Researcher: The target is a thioredoxin-like fold protein from the candidate division Zixibacteria.

Target sequence: MARKIEVFTAGCPICTETLELVKSATKDCGCQVMEKRFVDKAYADEAKSYGIKAMPAIVVDGVLVYEGRPERKWAGAMLKL

Starting minibinder, 64 residues: SNLSEDEKEEKVEIYVNIMLAVHGRDILIEKRKQGYSEKEIEKIFEKMEKKARKIAERKVDEMF

Folding the sequences together gives this model.
Amino acid sequence: MARKIEVFTAGCPICTETLELVKSATKDCGCQVMEKRFVDKAYADEAKSYGIKAMPAIVVDGVLVYEGRPERKWAGAMLKL
Amino acid sequence: SNLSEDEKEEKVEIYVNIMLAVHGRDILIEKRKQGYSEKEIEKIFEKMEKKARKIAERKVDEMF
Repeated sequence: MARKIEVFTAGCPICTETLELVKSATKDCGCQVMEKRFVDKAYADEAKSYGIKAMPAIVVDGVLVYEGRPERKWAGAMLKL
Repeated sequence: SNLSEDEKEEKVEIYVNIMLAVHGRDILIEKRKQGYSEKEIEKIFEKMEKKARKIAERKVDEMF
């Protein structure tokens, strides 16, 4: 099923690598991958609405599934989707 | 270039989370509709996560 994937970025090398990972992992799903650069105020406001505190962050169909804080456990969150 | 173990693990975690969010969610929804218990759903999820991790490790190594 095609999904809407939002990748919030701050223009860093890690953000570029994360976009590559997202595109690779979604190559066969017909998913819409959108980069949302934090310098754009509208995207910064969207990031705040999701509770994003670190970049890069990945939102799949409105659910935050990753942000750049290594102490969070994200895999278990998928059970709630 | 070579990644540190910490950098590799972070990229693997990203890849796994995307695969599970994109591909795994509908499988779990369908199993719930079929009447699987939450305990059975958790076990299915763990199997999907292990499979996704093996794929992610290979892909991260290929990409970086």

Where is the site?

Modeller: The two-helix binder covers a largely hydrophobic surface formed by the target's strands and its helices around L21 and W74, with charged residues at the rim. The structures and binding outcomes here all come from computation, with nothing measured.

Researcher: Judge the binder mutant L20E+V22A+I29V+E49Y: does predicted binding drop?

Modeller: Yes, it drops. Binder E20 gains a salt bridge to target R72, and binder Y49 rests against the same arginine. However, binder A22 loses valine's packing against target R3 and C29, and binder V29 no longer reaches target L81. Lost hydrophobic contact may outweigh the gains, though no mutation is isolated.

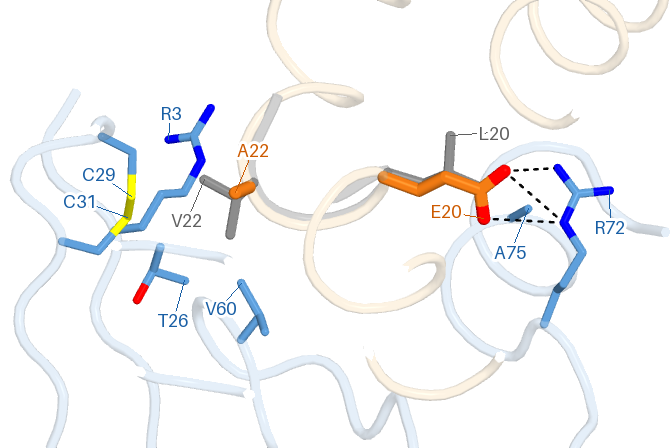
V22A and L20E near target R3, C29 and R72, with old side chains gray, new ones orange and target residues blue. In every panel, a dashed line is a polar contact in that particular model; the text goes by what most predictions agree on, which may be fewer bonds.

Researcher: Is my colleague right that Y15D+R25E is predicted to bind more poorly than the starting design?

Modeller: Yes, far more poorly. Binder Y15 originally hydrogen-bonds to target S24 and lies against S24 and A25, while binder R25 pairs with target D61. Removing the ring and placing an acid near that aspartate could both hurt, but the mutant cannot be placed reliably enough to tell.

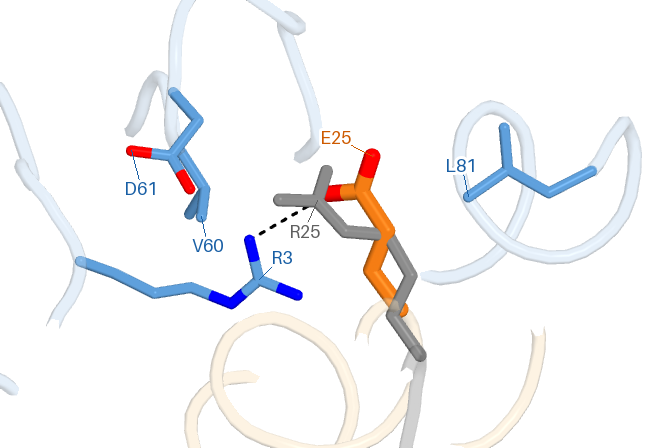
R25E near target R3, V60, D61 and L81.

Researcher: Where does F64N stand in predicted binding?

Modeller: Behind the starting design. The binder's terminal phenylalanine covers target E17 and L21, and with asparagine the pose becomes uncertain. A small polar amide probably cannot replace a ring that shields leucine from water.

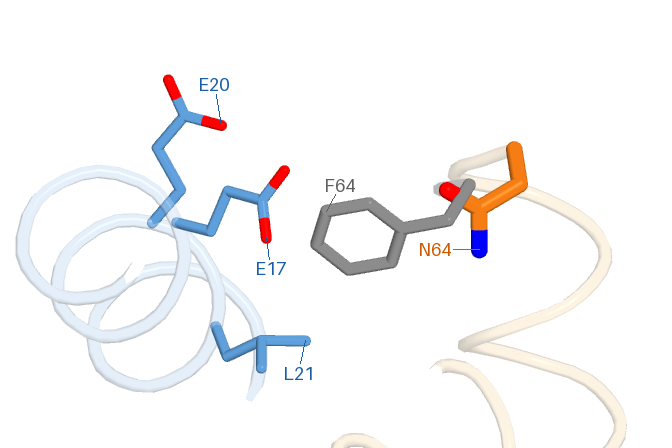
F64N near target E17, E20 and L21.

Researcher: Identify the impact of K8R+N17Y+H23K+R25M.

Modeller: Predicted binding strength decreases. The mutations replace binder N17, which hydrogen-bonds to the backbone of target V65, and remove the salt bridge to target D61. Binder K8 and H23 have little or no contact to lose. Without a dependable pose, the cause stays open.

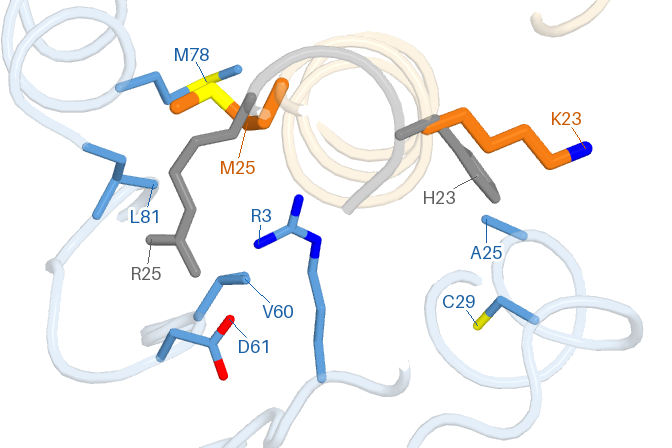
R25M and H23K near target A25, C29, D61 and L81.

Researcher: Does R25Q leave the target more firmly bound in the prediction?

Modeller: No, about as firmly, so the starting design stays. Binder Q25 gives up the salt bridge to target D61, but removes a positive charge near target R3 and sits against target M78 and L81. These effects may cancel.

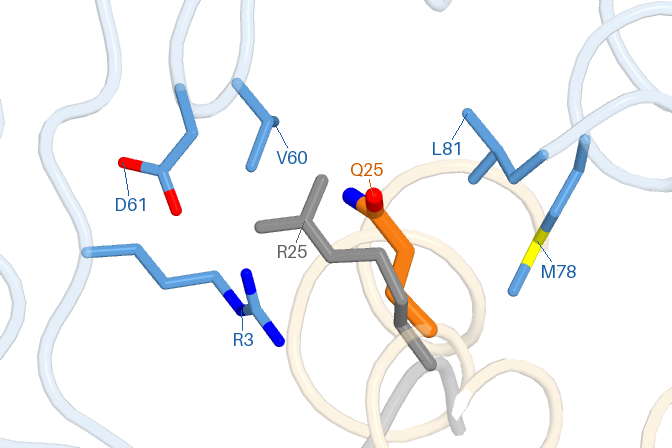
R25Q near target R3, D61, M78 and L81.

Researcher: Judge Y15W+R25F: does predicted binding drop?

Modeller: Yes, sharply, and no reliable arrangement emerges. Tryptophan may not fit where binder Y15 meets target S24 and A25, and binder F25 cannot form a salt bridge with target D61. Either mutation could be responsible.

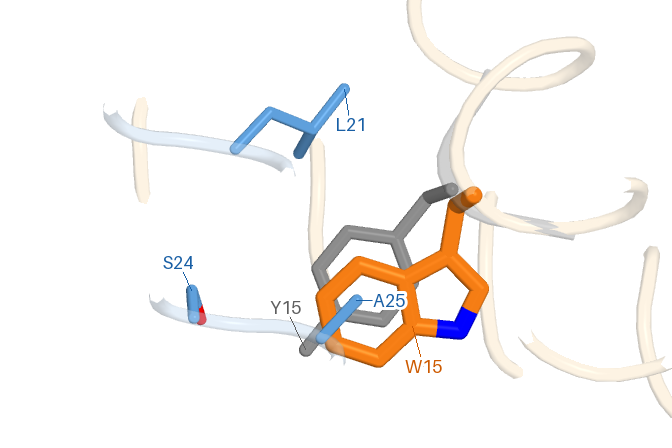
Y15W near target L21, S24 and A25.

Researcher: Is N17F predicted to bind more poorly, as my colleague thinks?

Modeller: No, it is predicted to bind more strongly and becomes the best design so far. Binder N17 touches target W74 and hydrogen-bonds to the V65 backbone. Phenylalanine trades that bond for broad contact with target Y66, P70, W74, A75 and M78. Filling this hydrophobic patch appears to be worth more than the polar link.

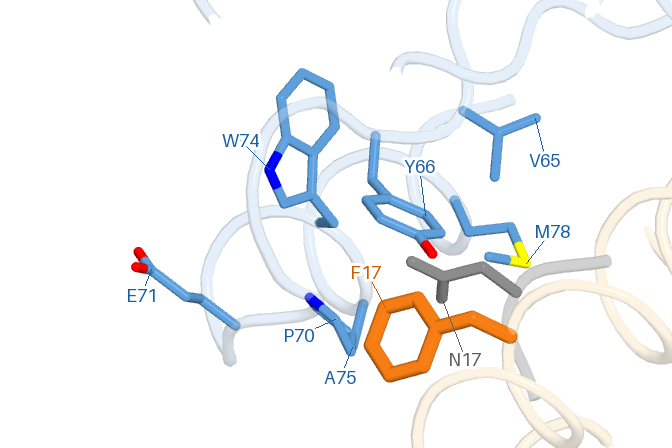
N17F among target V65, Y66, P70, W74, A75 and M78.

Researcher: With N17F carried forward, where does D6E+E10D stand?

Modeller: Behind the best design so far in predicted binding. Binder E10 forms a salt bridge with target R69, which aspartate loses, perhaps because it is one carbon shorter. Binder position 6 makes no lasting contact either way.

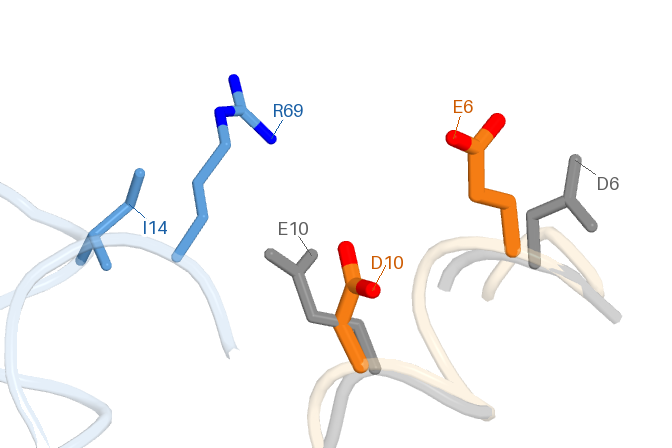
E10D and D6E with target I14 and R69.

Researcher: Identify the impact of H23K+F45Y.

Modeller: Modelled binding strength decreases. Binder H23 now hydrogen-bonds to the backbone of target A25 and touches target C29, whereas lysine only grazes that alanine. Binder Y45 keeps phenylalanine's partners, target A75, M78 and L79. That points toward H23K, although the bridge to target R69 also disappears.

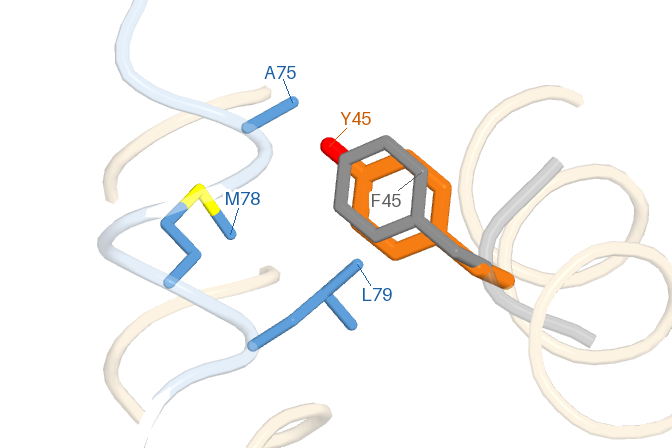
F45Y near target A75, M78 and L79.

Researcher: Is D26E+F45Y expected to hold the target more firmly?

Modeller: No, less firmly. Binder E26 preserves the salt bridge to target R3, but binder Y45 retains only target L79, and binder F17 loses target P70 and M78. Looser packing may explain the result, with neither mutation singled out.

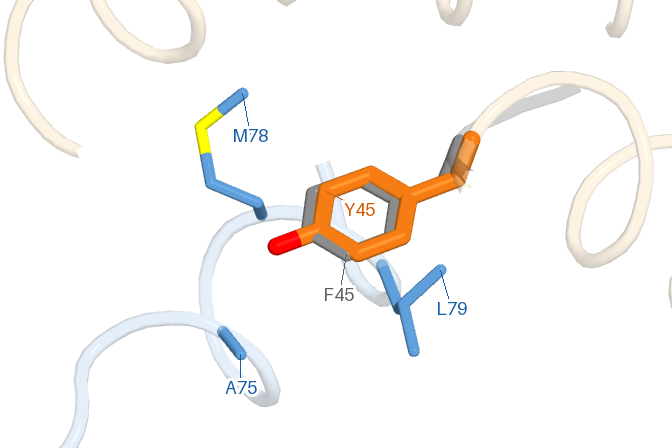
F45Y beside target A75, M78 and L79.

Researcher: Judge Y15E+R32Q: does predicted binding drop?

Modeller: Yes, steeply, leaving no trustworthy pose. Binder Y15 hydrogen-bonds to target S24 and A25, and binder R32 to the backbone of target L79 and L81. Glutamate lacks the ring, and glutamine lacks arginine's reach and charge, so two anchors may be disturbed together.

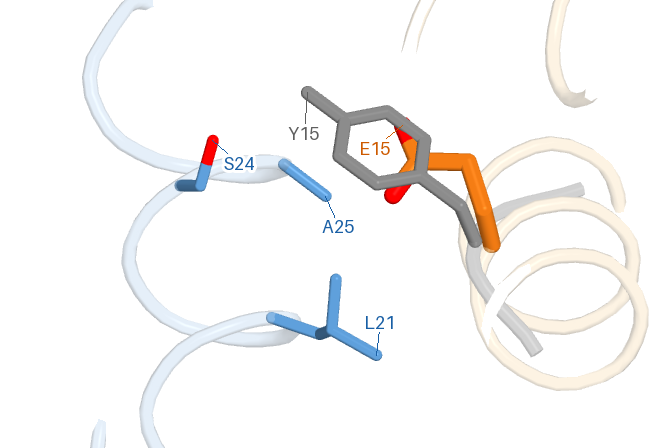
Y15E near target L21, S24 and A25.

Researcher: Is my colleague right that D6E+K8R+E13M+R25M is predicted to bind more poorly?

Modeller: No, predicted binding is stronger, making this the best design so far. Binder M13 settles against target P70, which glutamate only brushes. Binder M25 keeps target V63 and L81 and adds M78. Flexible, nonpolar methionines plausibly suit both patches, and binder E6 and R8 make no stable contact, but the credit cannot be divided.

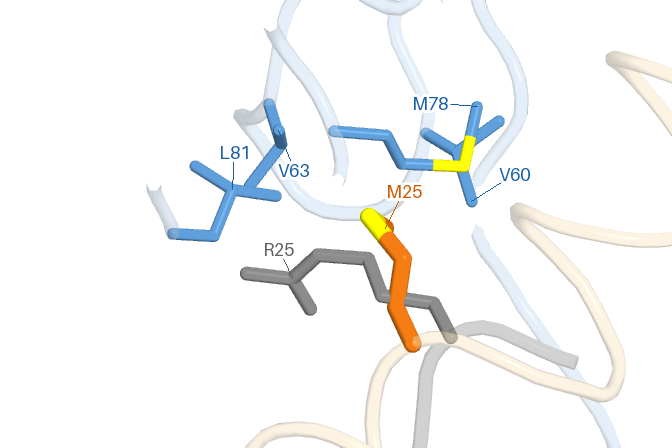
R25M near target V60, V63, M78 and L81.

Researcher: With those four retained, where does E10D+F45Y stand?

Modeller: Ahead in predicted binding, so both are kept. Binder Y45 gains a hydrogen bond to the backbone of target A75 and still lies against A75 and L79, though it loses target M78. Binder D10 maintains the bridge to target R69 and contact with P70. Both mutations appear in earlier losing mutants, where these polar links are absent, so their value seems to depend on the surrounding sequence.

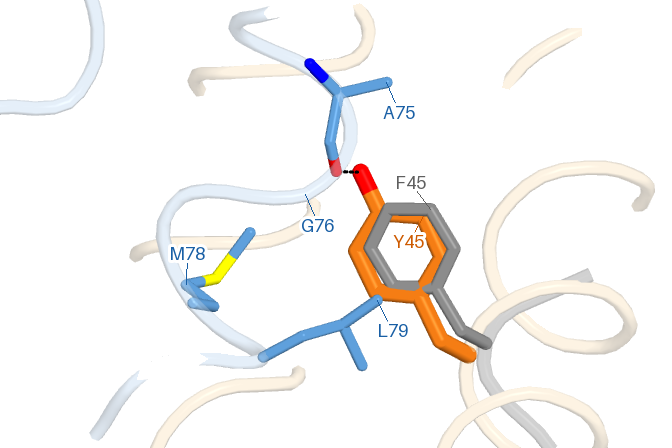
F45Y near target A75, G76, M78 and L79.

Researcher: Identify the impact of E5P+H23K.

Modeller: Predicted binding strength is essentially unaffected, and neither is kept. Binder position 5 has no regular partner, and binder H23 now only skims target A25, so lysine probably has little to disrupt.

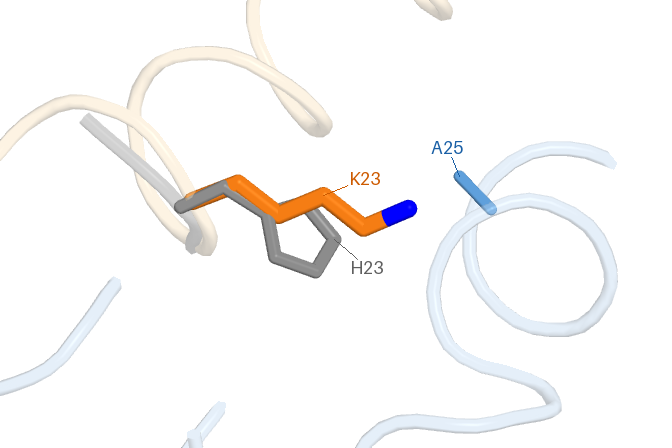
H23K near target A25.

Researcher: Does H23K+K33R leave the target more firmly bound in the prediction?

Modeller: No, about as firmly, and the best design so far stands. Binder K23 again loses a marginal contact with target A25. Binder position 33 keeps its positive charge and engages the target in neither form.

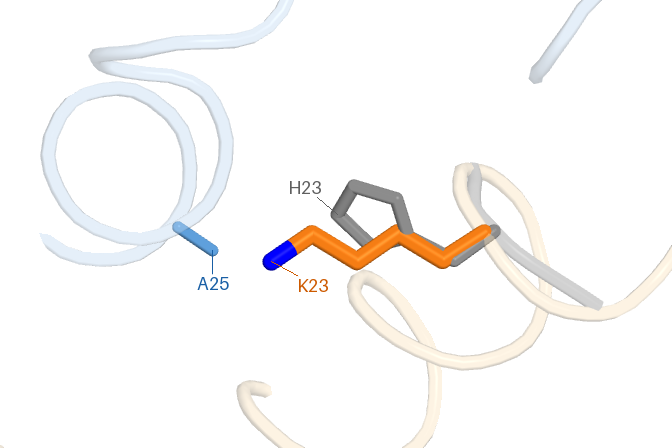
H23K beside target A25.

Researcher: Judge R32L+Y45F: does predicted binding drop?

Modeller: Yes, by a large margin. Binder R32 and Y45 hydrogen-bond to the target backbone at L79 and A75 respectively, and neither new side chain can do so. Binder F45 also loses target L79, and binder Y15 loses its bonds to the target backbone. These polar links may together keep the helices seated.

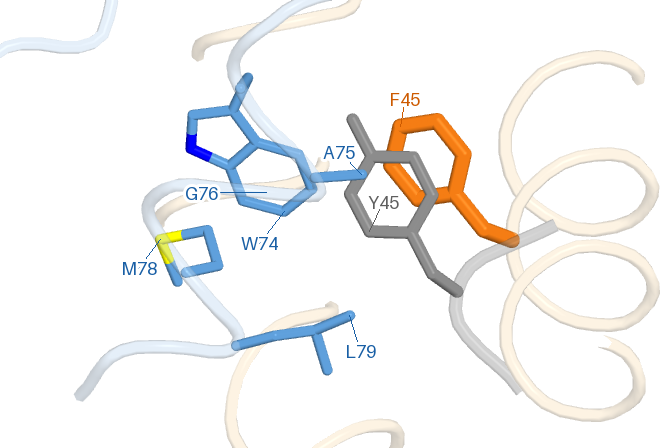
Y45F near target W74, A75, M78 and L79.

Researcher: Is E5P alone predicted to bind more poorly, as my colleague thinks?

Modeller: No, predicted binding is comparable, and it is not adopted. Neither residue makes a lasting target contact. Proline is often tolerated near the start of a helix, which may apply here.

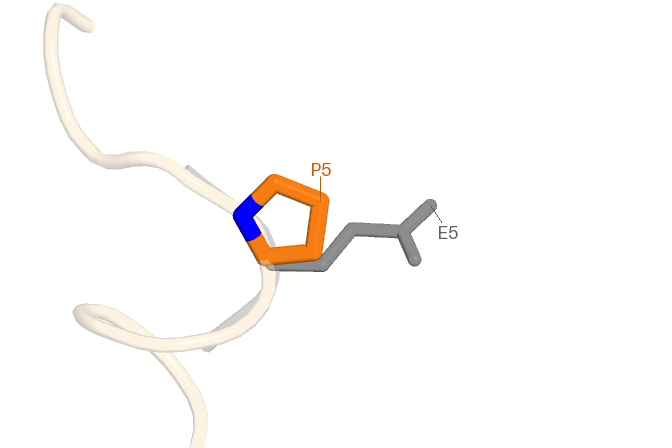
E5P, with no target residue close enough to be drawn.

Researcher: Where does L20M+Y45K stand against the best design so far?

Modeller: Far behind in predicted binding. Binder L20 rests on target M78, which methionine hardly reaches. Binder K45 loses tyrosine's hydrogen bond and packing, making only glancing contact with target M78, L79 and L81. A charged, flexible chain probably suits this nonpolar patch poorly, though both mutations may contribute.

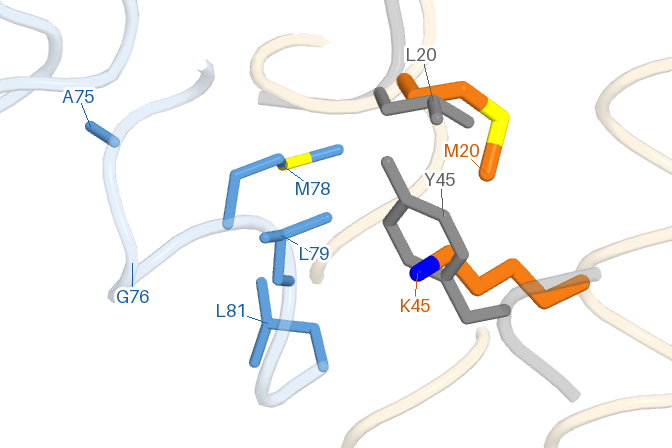
Y45K and L20M near target A75, M78, L79 and L81.

Researcher: Identify the impact of F17W+E42V.

Modeller: Computed binding strength is about unchanged, so neither is carried forward. Binder W17 keeps target V65, Y66, P70, W74 and A75 and adds E71, suggesting room for a larger ring. Binder V42 touches target L79 as glutamate does, while the hydrogen bond from binder Y45 shifts to the backbone of target G76.

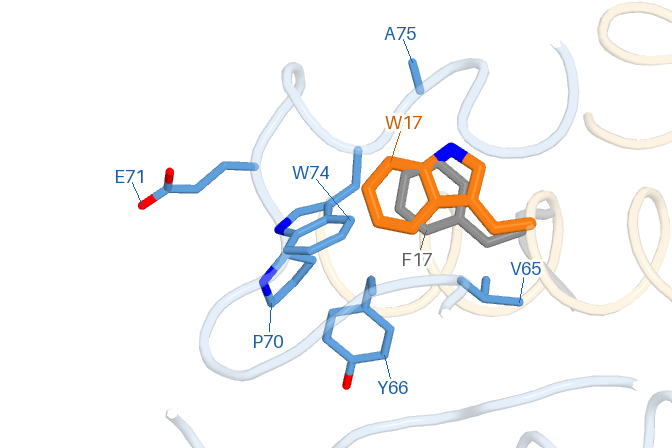
F17W among target V65, Y66, P70, E71, W74 and A75.

Researcher: Which design is best overall?

Modeller: The one carrying D6E+K8R+E10D+E13M+N17F+R25M+F45Y, which is predicted to bind far better than the start and has a confidently modelled interface.

Final sequence: SNLSEEEREDKVMIYVFIMLAVHGMDILIEKRKQGYSEKEIEKIYEKMEKKARKIAERKVDEMF

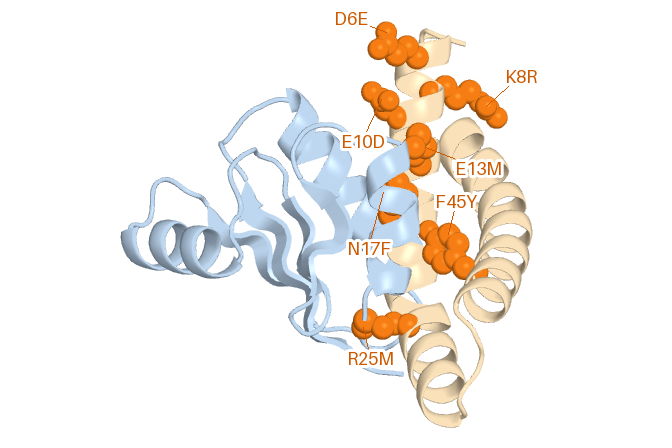
The final complex, with the target pale blue, the binder pale orange and side chains that differ from the start as orange spheres.

Researcher: What does this target want from a binder?

Modeller: The predictions favor a hydrophobic center edged with polar links. The clearest evidence supports phenylalanine at binder position 17, against target Y66, P70 and W74, and at binder position 64, over target L21. Tryptophan also appears acceptable at 17. Binder M13, I14, I18, L20, V22 and M25 extend the nonpolar face.

Around it, the favored design uses binder Y15, R32 and Y45 to hydrogen-bond to the target backbone. Binder E6 and D10 pair with target R69, binder K11 with target E17, and binder D26 with target R3. Binder positions 5, 23 and 33 tolerate the substitutions tried in the final background.

The predictions argue against a small polar residue at binder position 64, against replacing Y15 with an acid or tryptophan, and against removing R32 or putting lysine at 45. Apart from position 64, those warnings rest on combined mutations, so each is best judged together with the rest of the sequence.